A phenylalanine stands at the start of a helical stretch in the liver fatty acid-binding protein of Lingula unguis. That helix and its neighboring loops, one bearing a second phenylalanine, form the site for a 74-residue minibinder. All structures and binding effects here are computed predictions, not experimental findings.

Target sequence: MSKLVGKWKFESSEGWEEYMKGLDVGFALRKIGGMTKPQEEISIDGDFWQLDILSTFKNIHLKFKLGVAFEEHTVDGRTVQSTFTVEDDKLVHVQRGKPADSIITRELENDGTLKVTFKVVGKEEATCIRKFKRIES

Starting binder: GAEEEFAEELQEFLERVLIEAYKVVQKLKKRRKAEGEEVDEDEEEEVVMRYMRVARRIMKRRVRRFRRRLRRRQ

The binder's first helix lays L18, I19 and Y22 across a hydrophobic patch that includes the target's I32, M35 and F57. Its second helix gathers around the target's F27. Each mutant is made from, and compared with, the best design so far, and only improvements are carried forward.

## R73L

Is the R73L mutant a weaker or stronger partner for the target? Apparently neither, in the prediction. Position 73 lies at the far end of the binder's second helix, where neither arginine nor leucine makes lasting contact with the target.

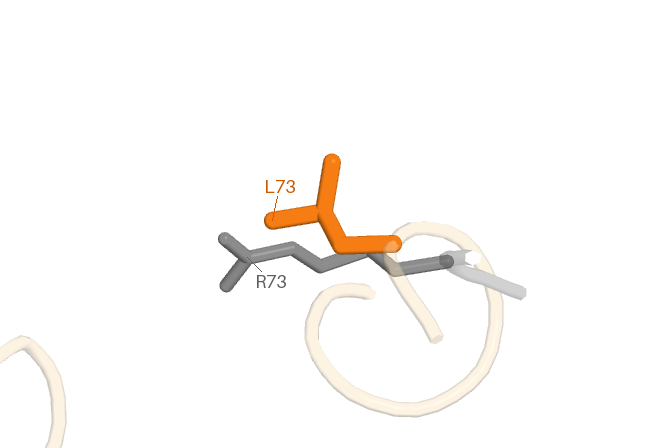
R73L, with the old binder laid onto the new pose, shows the old side chain in gray and the new in orange, while target residues, blue in other close-ups, are too distant to draw. Each close-up shows one of several predicted models, with close polar atoms joined by dashes; the text counts only contacts that most of the models share.

## I19V/Y22K/E44Q

Is binding preserved in I19V/Y22K/E44Q? No, it is predicted to fall sharply. Beforehand, binder I19 rests on target F57, Y22 covers the hydrophobic patch, and E44 hydrogen-bonds to the target backbone at F27 and A28. The mutant cannot be placed reliably. Losing the ring or the negative charge could matter, but the effects cannot be separated.

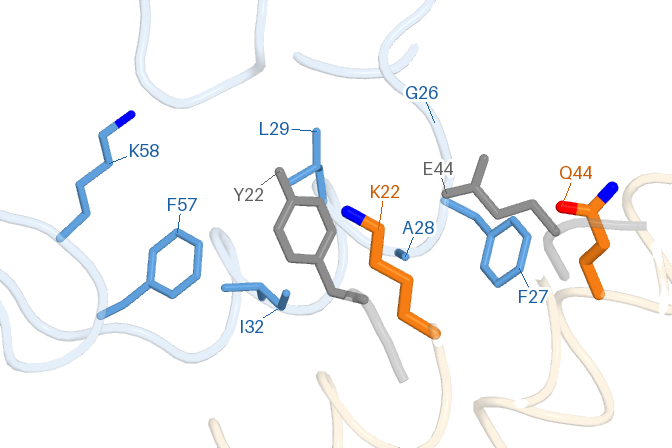
Y22K and E44Q with target residues including F27, A28, I32 and F57.

## I19A/Y22M/E41D

Is I19A/Y22M/E41D harmful or helpful to the complex? Helpful, the model predicts, and it becomes the best design so far. Binder A19 and M22 keep their predecessors' partners. D41 retains the salt bridge to target R30, and now also touches F27 and hydrogen-bonds to its backbone.

Contacts shift along the first helix too. Binder E8 pairs with target K9, and E15 trades a hydrogen bond to target T56 for one to the K37 backbone. No single substitution can be credited from this mutant alone.

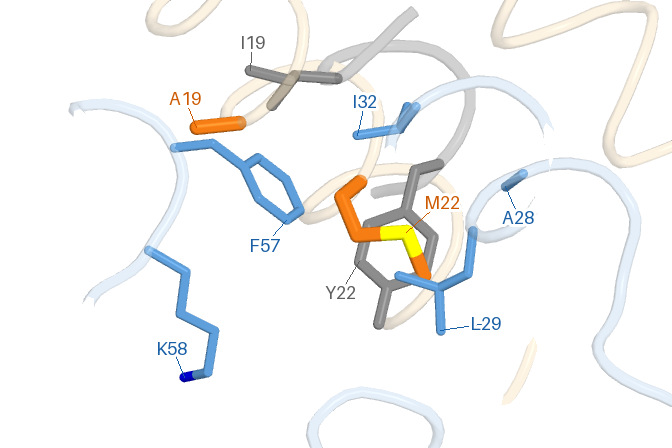
Y22M and I19A beside target A28, L29, I32 and F57.

## R16L/D41T/E44H

Does R16L/D41T/E44H make a weaker or stronger partner? Much weaker, it appears from the model, which finds no dependable arrangement. Binder R16 had leaned on target T56, while D41 and E44 held the backbone around target F27. Removing both acids plausibly undoes that anchor, though R16L may contribute.

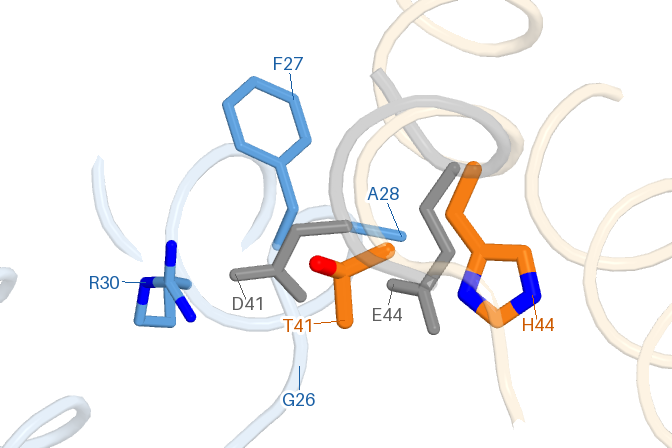
E44H and D41T, laid onto the earlier design's pose, near target G26, F27, A28 and R30.

## L14I

Does binding hold up with L14I? No, predicted binding is reduced. Leucine at this first-helix position only grazes target M35. Isoleucine sits against it, but binder M22 loses target A28, and E44 and M49 stop packing against target F27. Branching near the backbone may nudge the binder out of register.

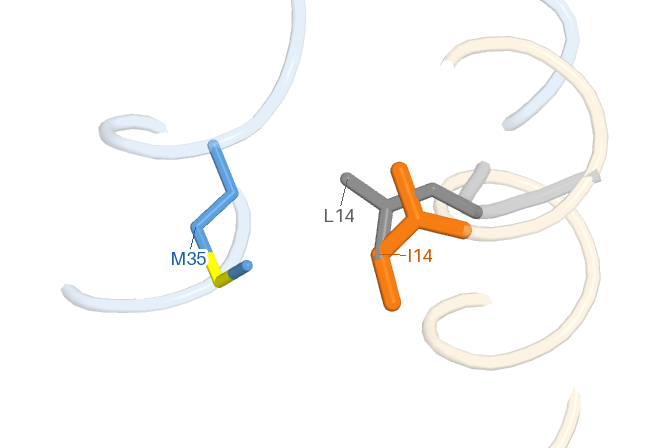
L14I next to target M35.

## M49T

Does M49T harm or help the complex? Neither; the computed effect is roughly neutral. Methionine reaches from the second helix to target F27 and K31, whereas the shorter threonine has no stable partner. Those contacts seem dispensable.

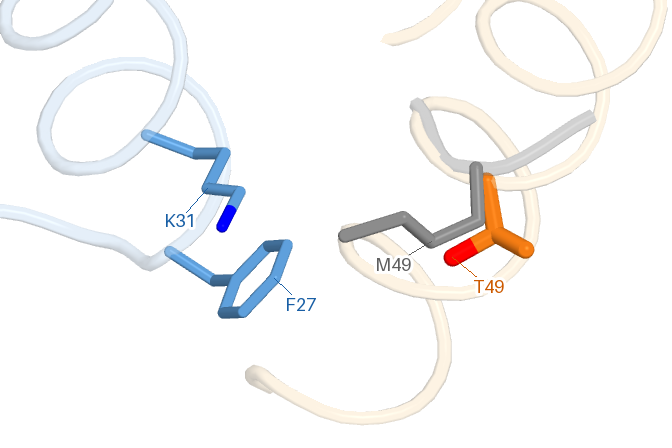
M49T with target F27 and K31.

## E4K/E12Y/M22R

Is E4K/E12Y/M22R a weaker or stronger partner? Far weaker, by prediction, with no trustworthy placement. Binder E4 had formed a salt bridge with target K9, E12 had brushed T56, and M22 had covered the hydrophobic patch. Repulsion from K9 and a charge on that patch are both plausible costs.

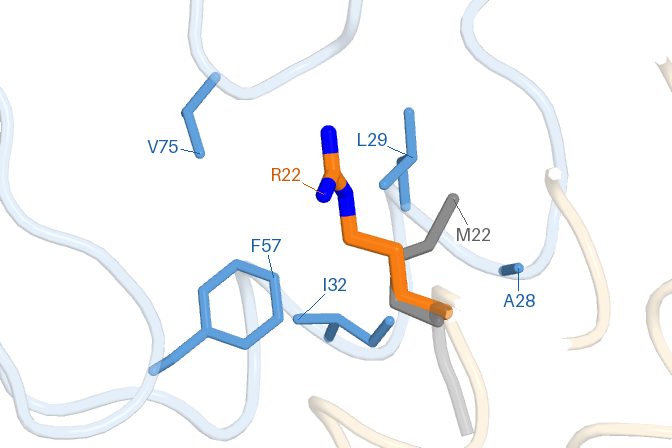
M22R among target A28, L29, I32, F57 and V75.

## A19I

Is binding preserved with A19I? No, restoring the original isoleucine greatly reduces predicted binding. Both side chains touch target F57, but the earlier shift reverses: binder E8 loses target K9, and E15 moves its hydrogen bond from the target's K37 backbone back to T56. A stiff, branched side chain here seems to change how the first helix sits.

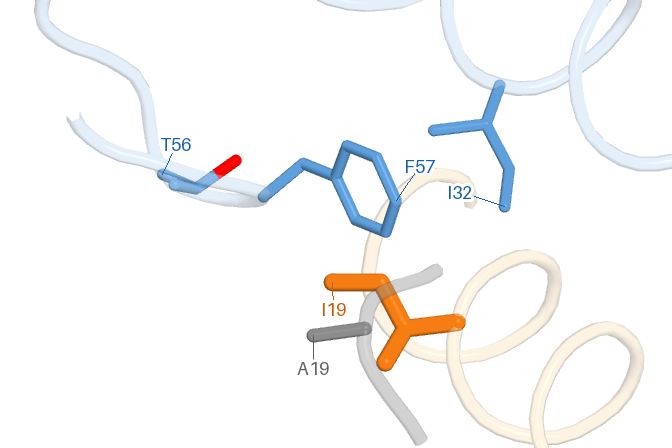
A19I beside target I32, T56 and F57.

## Q11R/D41S/E45D

Is Q11R/D41S/E45D harmful or helpful? Very harmful in the model, which cannot settle on a bound position. Binder Q11 had hydrogen-bonded to the target's M35 backbone, D41 had engaged target F27 and R30, and E45 had flanked F27. Serine cannot replace the salt bridge to R30, although any of the substitutions could be responsible.

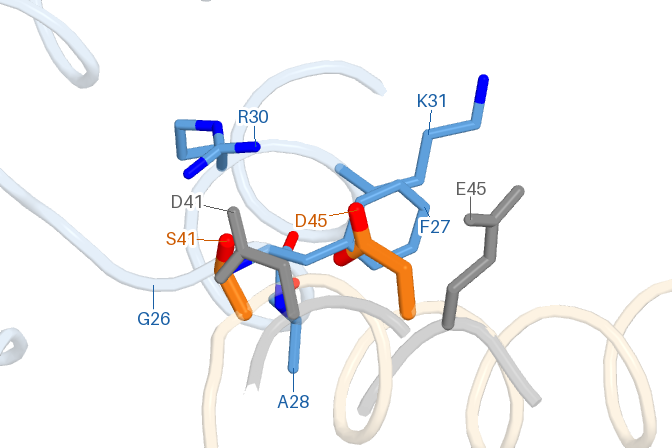
E45D and D41S, overlaid on the earlier design's pose, near target F27, R30 and K31.

## K27E

Does K27E weaken or strengthen the pairing? Apparently neither, as computed. The binder's own position 27, on its first helix, has no consistent target contact with either charge, which probably explains the indifference.

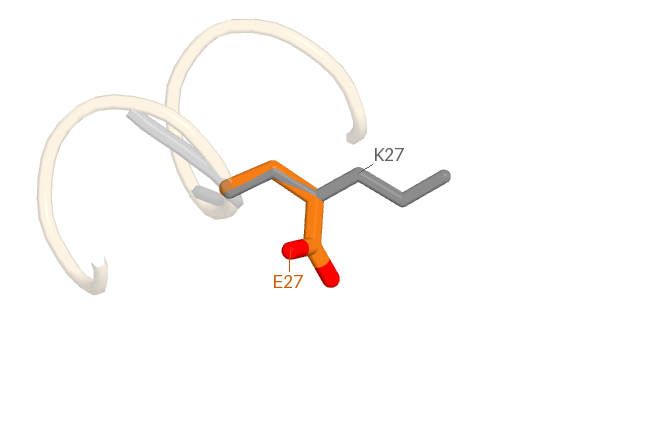
K27E, with no target residue near enough to draw.

## E44L

Is binding maintained in E44L? No, it is expected to drop. Glutamate on the second helix hydrogen-bonds to the backbone of target F27 and A28, while leucine cannot and merely skims A28. Binder M22 and V25 also lose target A28. Backbone NH groups at the start of a helix often lack partners, so a carboxylate probably suits this spot.

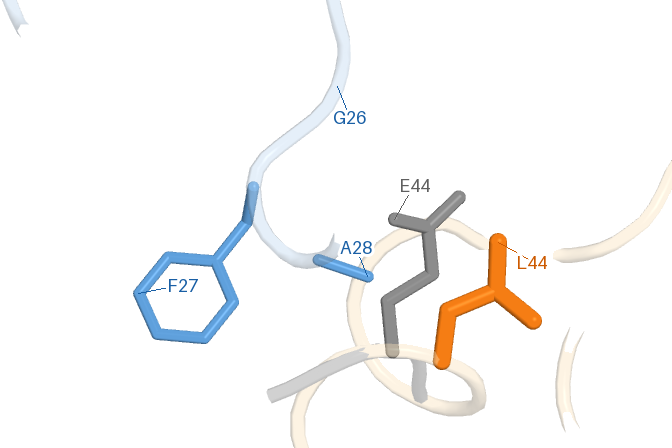
E44L facing target G26, F27 and A28.

## M22W

Is M22W harmful or helpful to the complex? Helpful, by prediction, and tryptophan joins the best design so far. It meets the same target residues as methionine: A28, L29, I32 and F57. Its broad ring may cover them more fully. Binder E44 stops packing against target F27 but keeps its backbone hydrogen bonds.

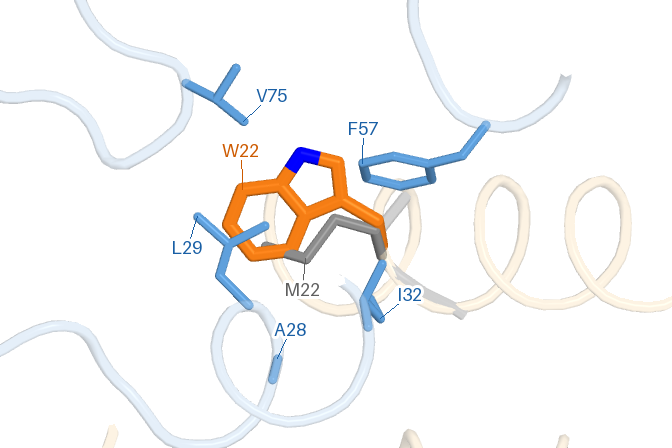
M22W with target A28, L29, I32, F57 and V75.

## Q11T/L14Y/R16Q

Is Q11T/L14Y/R16Q a weaker or stronger partner? Much weaker, the prediction suggests. Binder Y14 settles against target M35 and Q16 stays on T56, but the shorter T11 loses glutamine's hydrogen bond to the M35 backbone. Binder E15 also loses target F57. The added packing seems a poor trade, though blame cannot be divided.

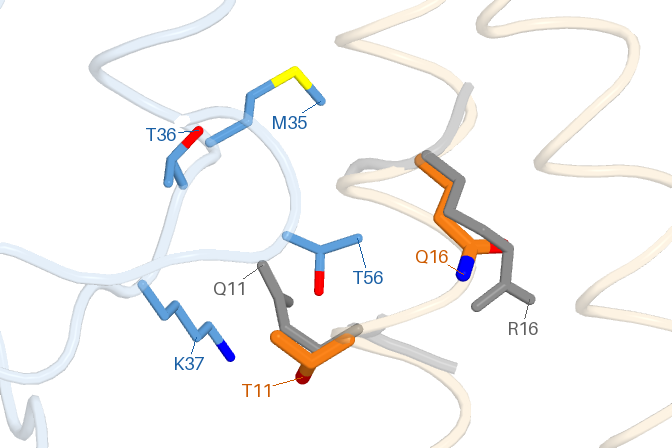
Q11T and R16Q near target M35, T36, K37 and T56.

## E12K

Is binding preserved in E12K? Yes, modelled binding is essentially unchanged. Either side chain at this first-helix position only brushes target T56, so its charge seems to matter little.

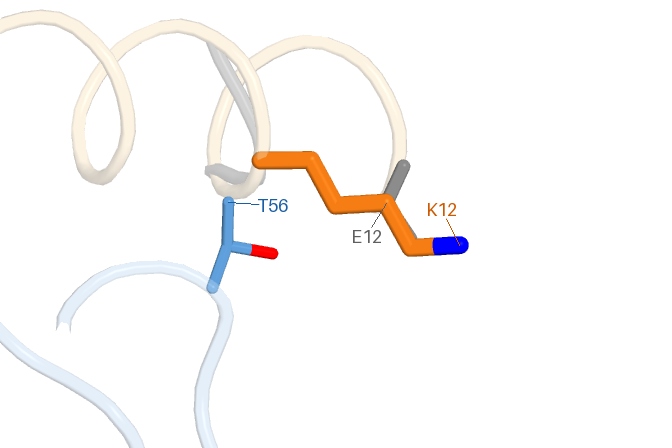
E12K beside target T56.

## A19F

Does A19F hurt or help? It hurts predicted binding. Phenylalanine touches target F57 as alanine does, but binder W22 loses target A28 and I32. The added ring may prop the helix away from the patch.

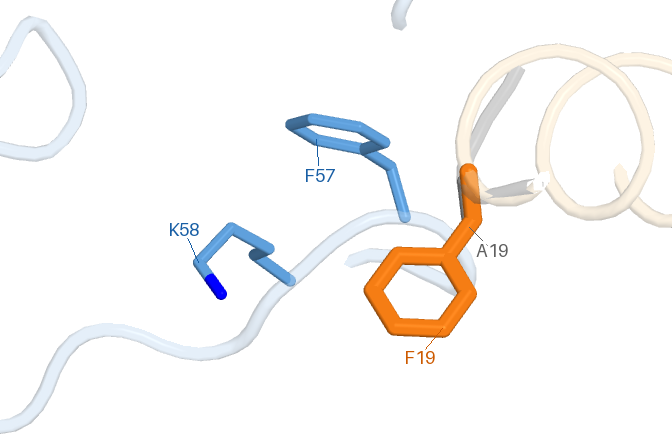
A19F with target F57 and K58.

## W22Y/E44R/M52L

Does W22Y/E44R/M52L bind more weakly or more strongly? More weakly, according to the model. Binder Y22 gains a hydrogen bond to the target's V75 backbone, and L52 reaches target K31 as well as M35. However, R44 loses glutamate's backbone bonds, and binder D41 lets go of target F27 and R30. Those losses may outweigh the gains.

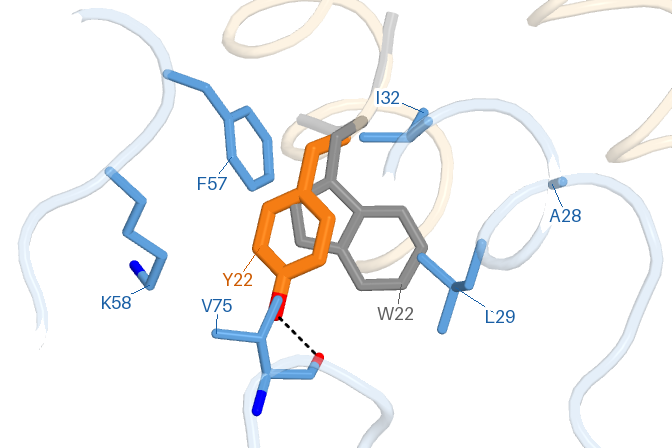
W22Y amid target residues including L29, I32, F57 and V75.

## A19K

Does binding survive A19K? Yes, it is predicted to be essentially preserved, and alanine stays. Lysine also lies against target F57. Being flexible and unbranched, it may fit where isoleucine and phenylalanine struggle, so size alone seems not to govern this position.

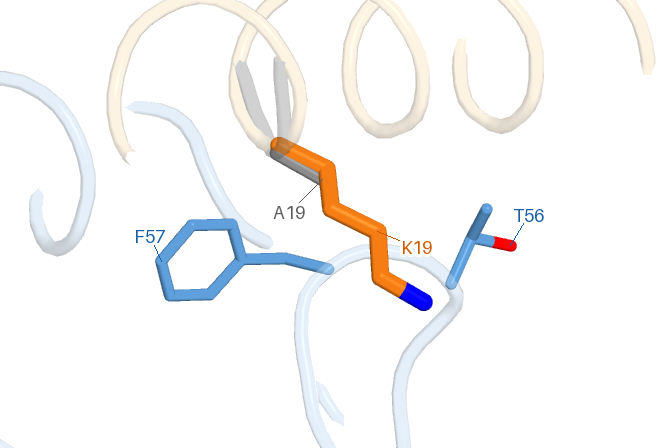
A19K next to target T56 and F57.

## W22I

Is W22I harmful or helpful? Severely harmful, in the computed complex. Isoleucine still touches target A28, L29, I32 and F57, so the contacts do not explain the loss. A compact, branched side chain may cover that surface less well.

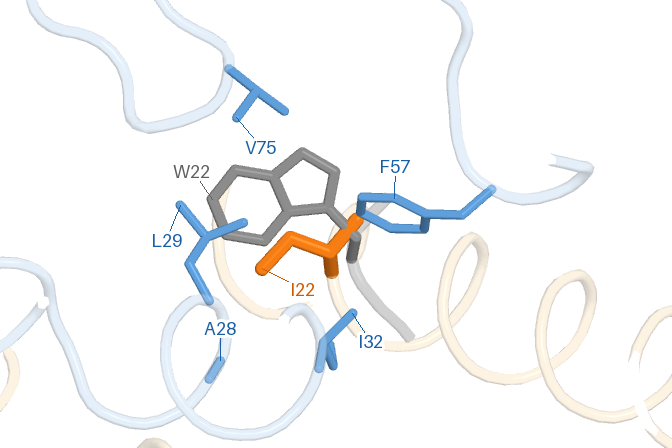
W22I against target A28, L29, I32, F57 and V75.

## Q11E/E15A/E45P

Is Q11E/E15A/E45P a weaker or stronger partner? Far weaker, it appears, with no reliable modelled complex. Binder Q11 and E15 had hydrogen-bonded to the target backbone at M35, K37 and T56, and E45 had touched target F27. Alanine cannot supply E15's bonds, and proline may distort the second helix, but neither effect is isolated.

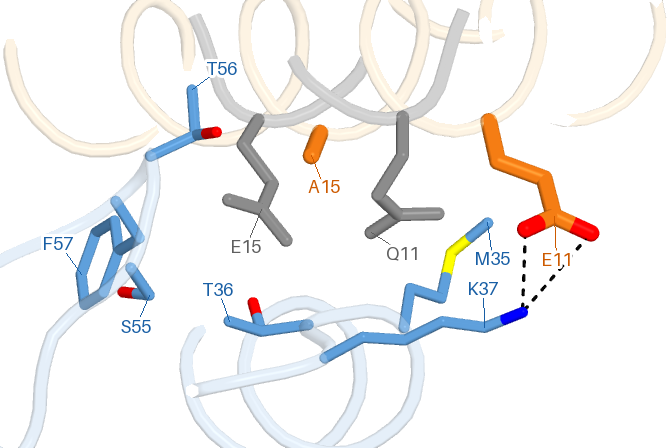
E15A and Q11E with target residues including M35, K37, T56 and F57.

## What the target wants

The best design overall carries I19A/Y22W/E41D relative to the start. It is predicted to bind far better, with a confidently modelled interface.

Final binder: GAEEEFAEELQEFLERVLAEAWKVVQKLKKRRKAEGEEVDDDEEEEVVMRYMRVARRIMKRRVRRFRRRLRRRQ

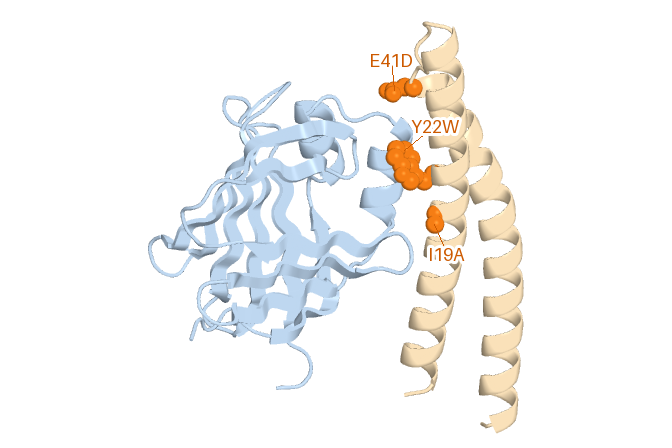
The final complex, with the target pale blue, the binder pale orange and side chains that differ from the start as orange spheres.

The predictions favor a hydrophobic center flanked by hydrogen bonds to the target's backbone. At the center, binder position 22 does best with tryptophan spread over target A28, L29, I32 and F57. Position 19 should leave it room, with a small alanine or a flexible lysine.

On one flank, the models favor acids at binder positions 41 and 44, facing target R30 and the F27 and A28 backbone, with the more direct evidence for E44. On the other, binder Q11 and E15 bond to the backbone around target M35, K37 and T56, though they are changed only in combinations.

Binder positions 12, 27, 49 and 73 tolerate the single substitutions tried. The predictions argue against isoleucine at 14, 19 or 22, phenylalanine at 19, and giving up the hydrogen bonds at 44.